The starting design is a nanobody that sits against a glyoxalase using all three CDRs and part of its framework.

Target sequence: MPDHRVTAILPCHDLDRSQAFYERIGLVLDSDYGDYRILSDGRGWHLHLRAQDMSKLQAPHNPFGLYLYVEDVDAVADRVREAIIEPGAPHLKPWGTYEFAVSDPDGVLVRVGRVAQ

Starting nanobody: QVQLQESGGGVVGPGGSLRLACAFSGRIDSSYVLAWFRQTPGEERDFVAAILWSSGKTSYGDFVEGRFTITRDNAKNTVNLQMNFLKPEDTADYYCAALGPFGNRASDNYWGQGTQVTVSS

Co-folded model of the target and the binder:
């Protein structure tokens, strides 16, 4: 059966800053079309970055969120420690994930976690 | 606006027990998490326990090892931490927090002022 999947296309004010941010999380550049870039982790994540003037969007009001499932949450957290929103994260949440959260350069809330079992 | 006030800290011998209480004022929606954190000087705050305000589901930091129990009383707007079998390494300032719903920014989080727990040898 063919697999169905969906991927985010994120508007980015500065593609270089956004790419650098997601590279720290573990994605790598797959394709560069100038004002549009595709990142992947080679393991199932795909993320599209699209250049867009975001000067009228206030970053704290960006309504988008991503949840990125990873095997080693602590390793990713160490690479982005200074950007982690909640002190003491990552930690187990009552809803059954071990996770932390960061904000990307345009204010997208990015959660990184795993199901705790 | 939510304000939190911790109480119940103090000095206890190894193996002893303390019960911390957190009273809060204001309204929180049902998706908030109430939590306890602790901090020793020069270190980051460490996660102790959390409870979903709506459902009562809980989670604990690994170091708790079954020794602490978080509970809530929705009618009294309180969250408690029963701490048993205390060890010297549990010595810290303990903070109550109300953490916002999924997807919210740090500005949706509220913190108490802390209560000191000292486990003396």
């Amino acid at each position: 059966m063919p697999d169905h999947r969906v991927t985010a296309i994120l508007p980015c004010h500065d593609l270089d800053r956004s790419q650098a941010f997601y590279e720290r999380i573990g994605l790598v550049l797959d394709s560069d079309y100038g004002d549009y870039r595709i990142l992947s982790d080679g393991r199932g994540w795909h993320l599209h970055l699209r250049a867009q003037d975001m000067s009228k969007l206030q970053a704290p009001h960006n309504p988008f969120g991503l949840y990125l499932y990873v095997e080693d949450v602590d390793a990713v957290a160490d690479r982005v420690r200074e950007a982690i929103i909640e002190p003491g994260a990552p930690h187990l949440k009552p809803w059954g994930t071990y996770e932390f959260a960061v904000s990307d350069p345009d204010g997208v809330l990015v959660r990184v976690g795993r199901v705790a079992q | 606006q939510v304000q939190l006030q911790e109480s119940g800290g103090g000095v206890v011998g190894p193996g002893g027990s303390l019960r911390l209480a957190c009273a809060f004022s204001g309204r929180i929606d049902s998706s908030y998490v109430l939590a306890w954190f602790r901090q020793t000087p020069g270190e980051e705050r460490d996660f102790v326990a959390a409870i979903l305000w709506s459902s009562g589901k809980t989670s604990y930091g690994d170091f708790v090892e079954g020794r602490f129990t978080i509970t809530r009383d929705n009618a009294k707007n309180t969250v408690n931490l029963q701490m048993n079998f205390l060890k010297p390494e549990d010595t810290a300032d303990y903070y109550c927090a109300a953490l916002g719903p999924f997807g919210n920014r740090a500005s949706d989080n509220y913190w108490g002022q802390g209560t000191q727990v000292t486990v003396s040898s």

Numbering is sequential along each chain, not by an antibody scheme. The nanobody's V33, A50, L52 and K57 gather around target P94, with V33 and L52 also reaching target W95, and S59 hydrogen-bonds to the target's L92 backbone. Framework residues F37, R45, F47 and W111 line the target stretch from E86 to H91. In CDR3, L99 rests on target E86, while R105 bonds to the target backbone at N62 and G107.

All structures and binding changes here are computed, with no measurement to confirm them. Each variant is compared with the parent, meaning the best design so far, and every swap is in the nanobody.

## Variant 1: W53L

Incorporating W53L is predicted to reduce affinity sharply. W53 in CDR2 has no steady contact with the target, yet the leucine variant cannot be placed reliably. Contacts don't explain this, though the large ring may support the loop's shape.

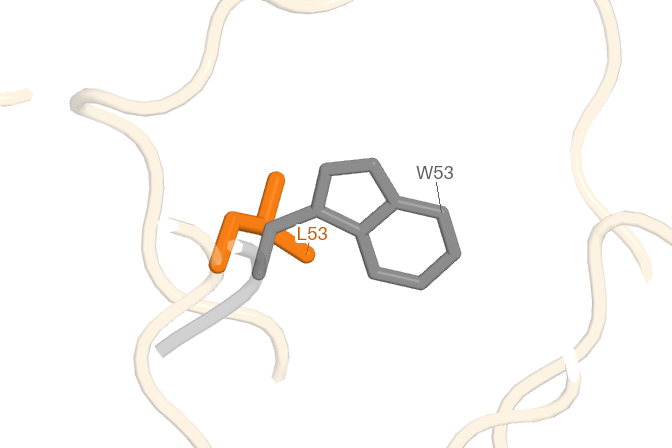
W53L overlaid on the parent's pose, with the old side chain gray and the new one orange; target residues, blue in other close-ups, are too distant to appear. In every panel, a dashed line is a polar contact in that particular model; a bond that most other predictions lack is treated as absent in the text.

## Variant 2: V33T and R105Y

With V33T and R105Y, the modelled association deteriorates badly, and no convincing binding mode remains. Threonine puts a hydroxyl where valine meets the rings of target P94 and W95. Tyrosine removes the arginine that bonds to the target backbone at N62 and G107. Either swap could be responsible.

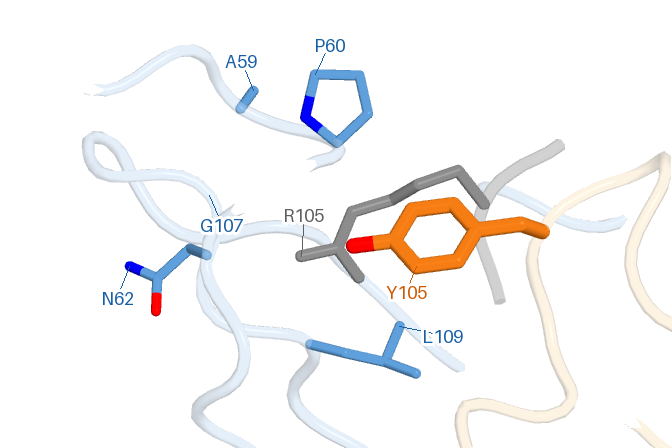
R105Y beside target A59, P60, N62, G107 and L109.

## Variant 3: L99Y and G100S

Set against the parent, the L99Y and G100S variant is predicted to bind better. Y99 keeps leucine's contact with target E86, extends onto P87 and hydrogen-bonds to H91 and K93. A ring tipped with a hydroxyl plausibly suits this partly polar patch. Nanobody F37 also gains contact with target P87 and G88, and the backbone of nanobody N104 bonds to target S103.

Position 100 has no steady target contact before or after, but serine could restrain CDR3, so the credit cannot be divided. Both swaps carry forward.

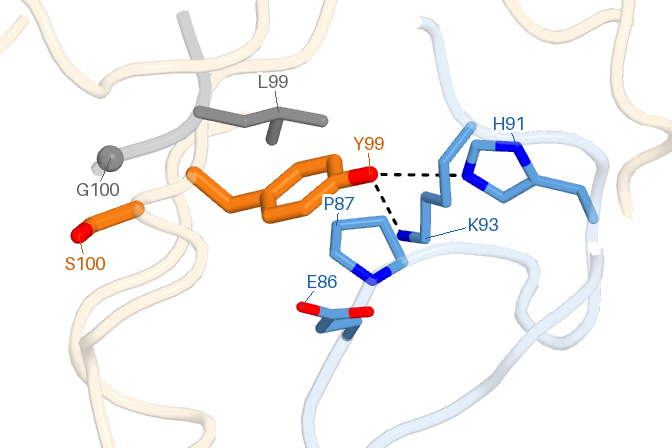
L99Y and G100S with target E86, P87, H91 and K93.

## Variant 4: Y99S and F102L

Here's my read on Y99S with F102L: probably no real difference in predicted affinity. Serine gives up the tyrosine's contacts, and nanobody F37 loses target G88. F102 only grazes target L109 and R111, and leucine still grazes L109. The contacts don't explain the tie: either Y99 matters less than it appears to, or L102 compensates. The parent stays.

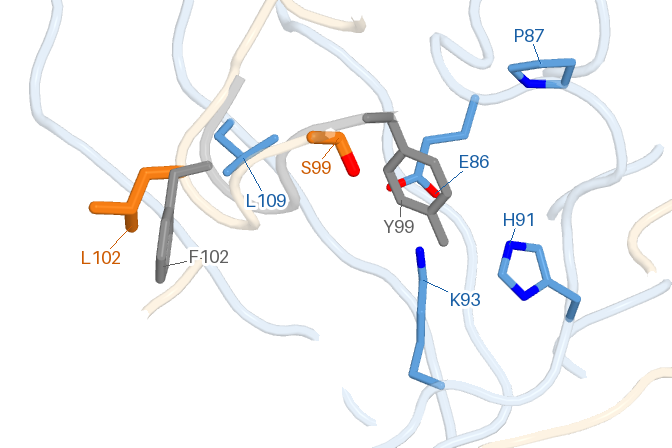
Y99S and F102L with target E86, P87, H91, K93 and L109.

## Variant 5: G56N

If the parent takes G56N, it is expected to bind about as strongly. Neither residue engages the target steadily from this CDR2 position, so the added amide seems to have little to do. It is not kept.

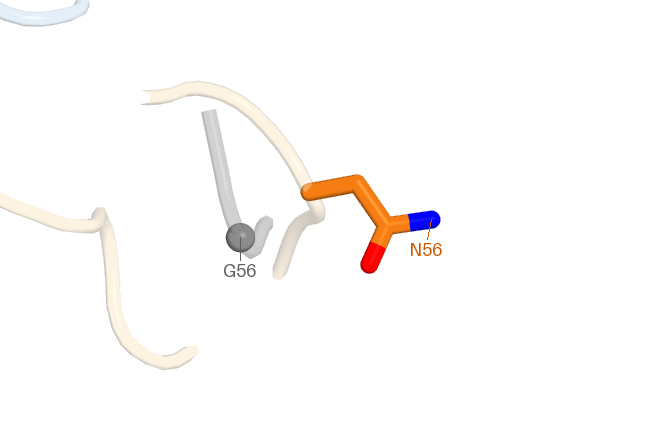
G56N, with no target residue near enough to draw.

## Variant 6: S100G and F102Y

Incorporating S100G and F102Y is predicted to reduce affinity. Either ring at 102 merely brushes target L109 and R111. G100 comes into faint contact with target R111, while nanobody Y99 loses its hydrogen bond to target K93. A looser CDR3 could account for that, although this pair alone cannot show which swap is at fault.

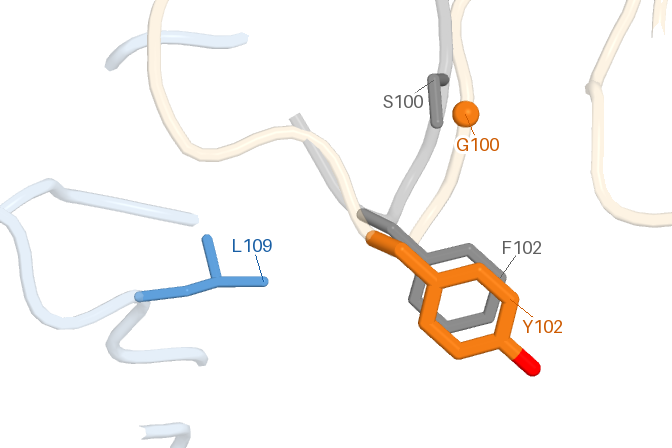
S100G and F102Y near target L109.

## Variant 7: A50L and Y99A

With A50L and Y99A, the computed association falls off steeply, leaving no reliable placement. A50 already lies against target P94, so leucine may be too bulky there. Alanine at 99 removes the ring and its hydrogen bonds. Since serine at 99 is tolerated in variant 4, I suspect crowding at 50, but that swap is not tested alone.

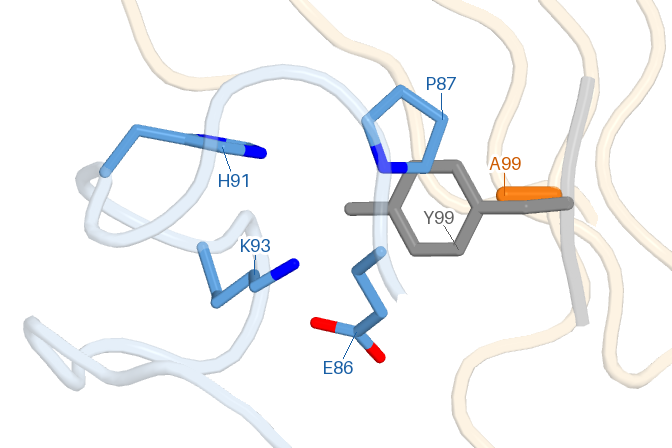
Y99A overlaid on the parent's pose, with target E86, P87, H91 and K93.

## Variant 8: N104T

The N104T variant is judged about equal to the parent in predicted binding. N104 bonds to target A59, G107 and S103 and rests against L109, whereas threonine only skims target I85, S103 and G107. The asparagine's bonds may bring little net benefit, perhaps because water satisfies the same groups. N104 stays.

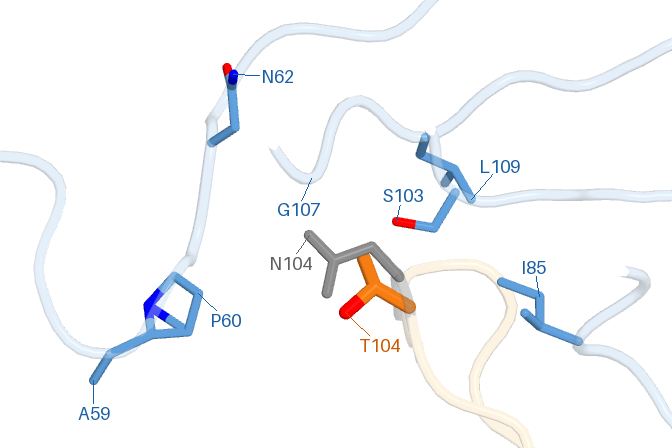
N104T among target A59, I85, S103, G107, L109 and their neighbours.

## Variant 9: L34I and N104R

My read on L34I with N104R is a probable gain in modelled affinity. R104 lies against target P60 and L109 and bonds to the backbone of N62 and G107, giving up asparagine's bonds to A59 and S103. Arginine's long stem and hydrogen-donating tip seem suited to such a surface, although nanobody R105 loses its own contact with target P60.

Position 34 in CDR1 has no steady target contact either way, but could act through internal packing. The effects are not separated, and both swaps join the parent.

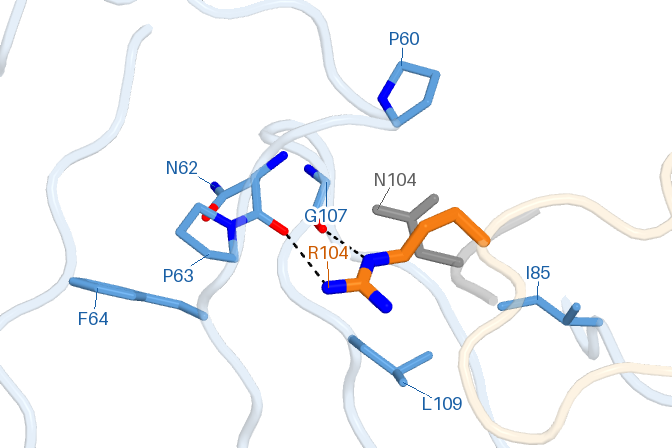
N104R with nearby target residues, including P60, N62, G107 and L109.

## Variant 10: A97F

Given A97F, the nanobody is expected to bind less strongly. Phenylalanine turns a glancing contact with target P87 into full packing, and nanobody V33 gains contact with target P94. However, Y99 loses target P87 and nanobody A106 loses target I85. The ring appears to win its place by displacing its neighbours, so alanine stays.

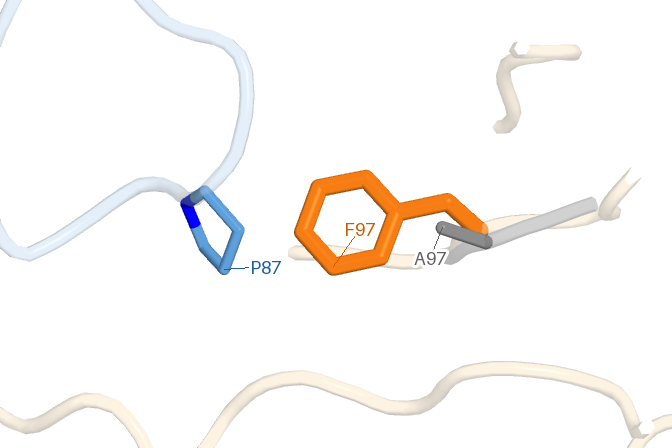
A97F next to target P87.

## Variant 11: F102Y

Incorporating F102Y alone leaves predicted affinity about where it is. Both rings sit at the fringe of target L109 and R111, and a new contact between nanobody F37 and target H91 brings no clear benefit. The swap is not kept. It does point to S100G as the likelier cause of the loss in variant 6, though the parent has changed since then.

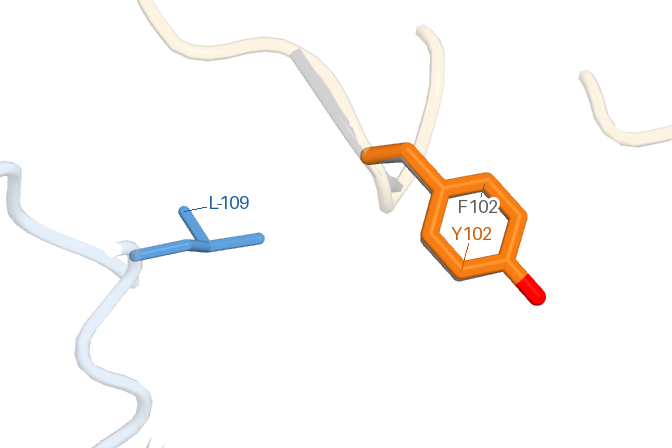
F102Y next to target L109.

## Variant 12: I51W and Y99V

With I51W and Y99V, the predicted association is far poorer, and the complex has no dependable arrangement. I51 hardly reaches target P94, and a bulky tryptophan might distort CDR2. Valine cannot reproduce the bonds from Y99 to target H91 and K93. Either change, or both, may do the damage.

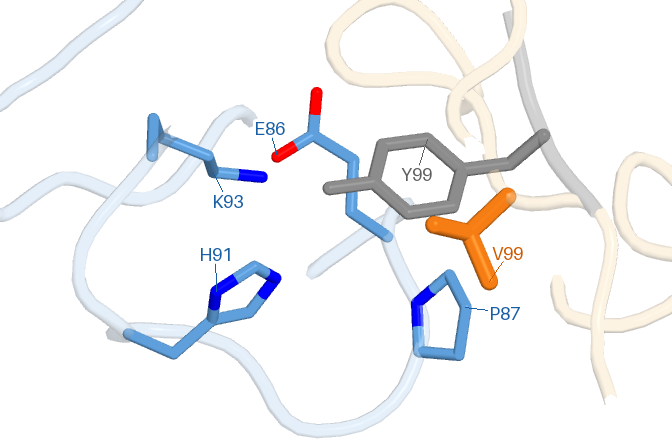
Y99V overlaid on the parent's pose, with target E86, P87, H91 and K93.

## Variant 13: P101Q and G103T

Compared with the parent, the P101Q and G103T variant comes out equivalent in computed binding. Like proline, Q101 leans on target W95 and bonds through its backbone to target R111. Position 103 remains marginal to target I85 and L109. Both sites seem to have room for more side chain, but neither swap is adopted.

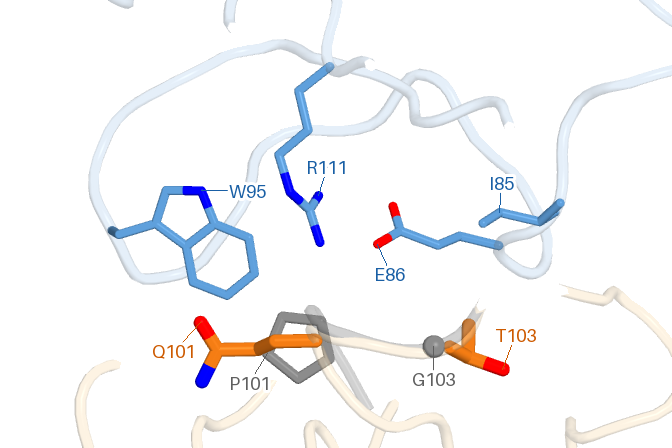
P101Q and G103T with target I85, E86, W95 and R111.

## Variant 14: T58L and S59Q

For T58L with S59Q, I read the prediction as a probable loss in affinity. Position 58 only brushes target P94 in either form. Q59 still touches target L92, but loses serine's bond to that backbone and its packing against K93. Glutamine may be too long for this close approach, though T58L could contribute. New contacts from nanobody V33 to target P94 and from F37 to target H91 don't rescue the variant.

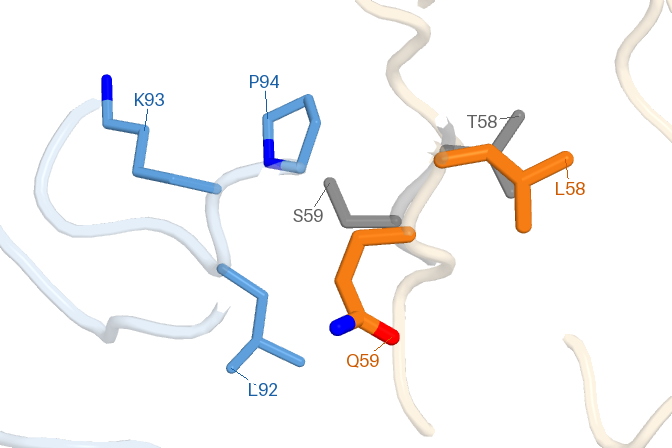
T58L and S59Q beside target L92, K93 and P94.

## Variant 15: S54D and R104N

Edited with S54D and R104N, the nanobody is predicted to bind about as well as before. Position 54 has no steady target contact either way. N104 recovers its bonds to target A59 and S103, nanobody R105 regains target P60, and nanobody S59 replaces K57 against target P94.

This weakens the case that arginine alone drives the gain in variant 9. L34I may matter there, or S54D may compensate here. The parent is unchanged.

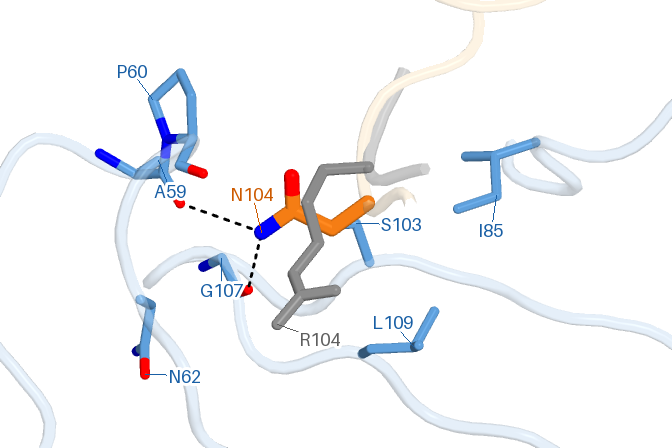
R104N with target residues including A59, P60, N62, S103 and G107.

## Variant 16: P101I

Incorporating P101I is predicted to boost affinity. Isoleucine keeps the packing against target W95 and the backbone bond to target R111, so no new partner explains the gain. Glutamine brings no improvement alongside G103T, which suggests that simply removing proline is not enough. A branched hydrocarbon may fit the tryptophan ring better. The swap is kept.

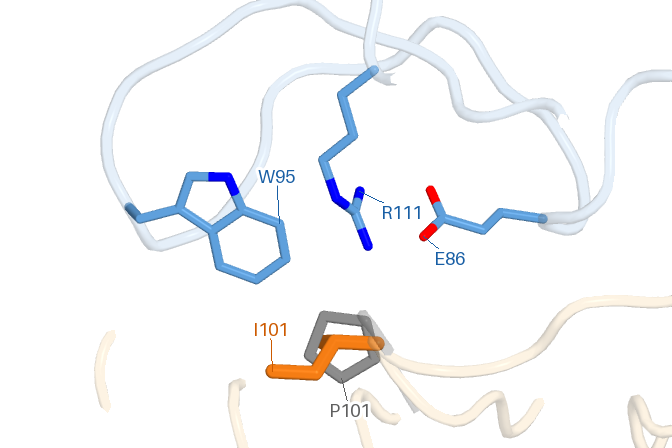
P101I with target E86, W95 and R111.

## What this target wants

The best design is variant 16, carrying L34I, L99Y, G100S, P101I and N104R. It is predicted to bind far better than the start, with moderate confidence in the modelled interface.

Final nanobody: QVQLQESGGGVVGPGGSLRLACAFSGRIDSSYVIAWFRQTPGEERDFVAAILWSSGKTSYGDFVEGRFTITRDNAKNTVNLQMNFLKPEDTADYYCAAYSIFGRRASDNYWGQGTQVTVSS

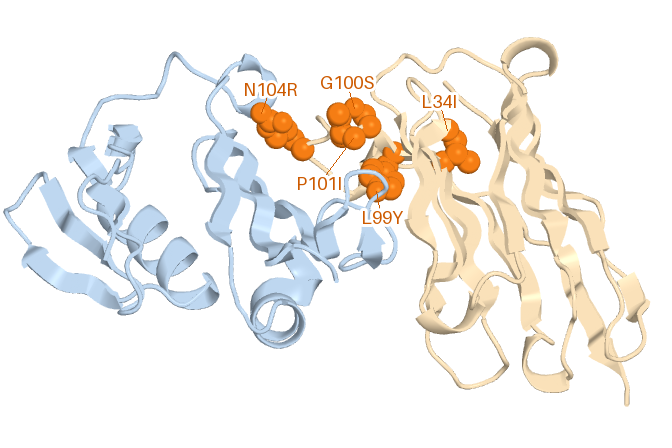
The whole final complex, with the target pale blue, the nanobody pale orange and side chains that differ from the start as orange spheres.

The predictions favor nonpolar cover for target P94 and W95, supplied by nanobody V33, A50, L52 and I101. Of the retained swaps, only P101I shows its benefit in isolation. The target stretch from E86 to K93 is met by the nanobody's aromatic F37, F47, Y99 and W111, with small residues apparently preferred at 97 and 59.

In CDR3, serine seems preferable to glycine at 100 despite lacking steady target contact. Arginine or asparagine at 104 can bond to the target backbone around G107, while nanobody positions 54, 56, 102 and 103 look tolerant of the swaps tried.

The predictions argue against bulk at 97 and against trading W53 for leucine. They also disfavor the pairs V33T with R105Y, A50L with Y99A, I51W with Y99V, and T58L with S59Q. Each of those pairs alters a residue near target P94, so I would be most cautious about changing that part of the nanobody.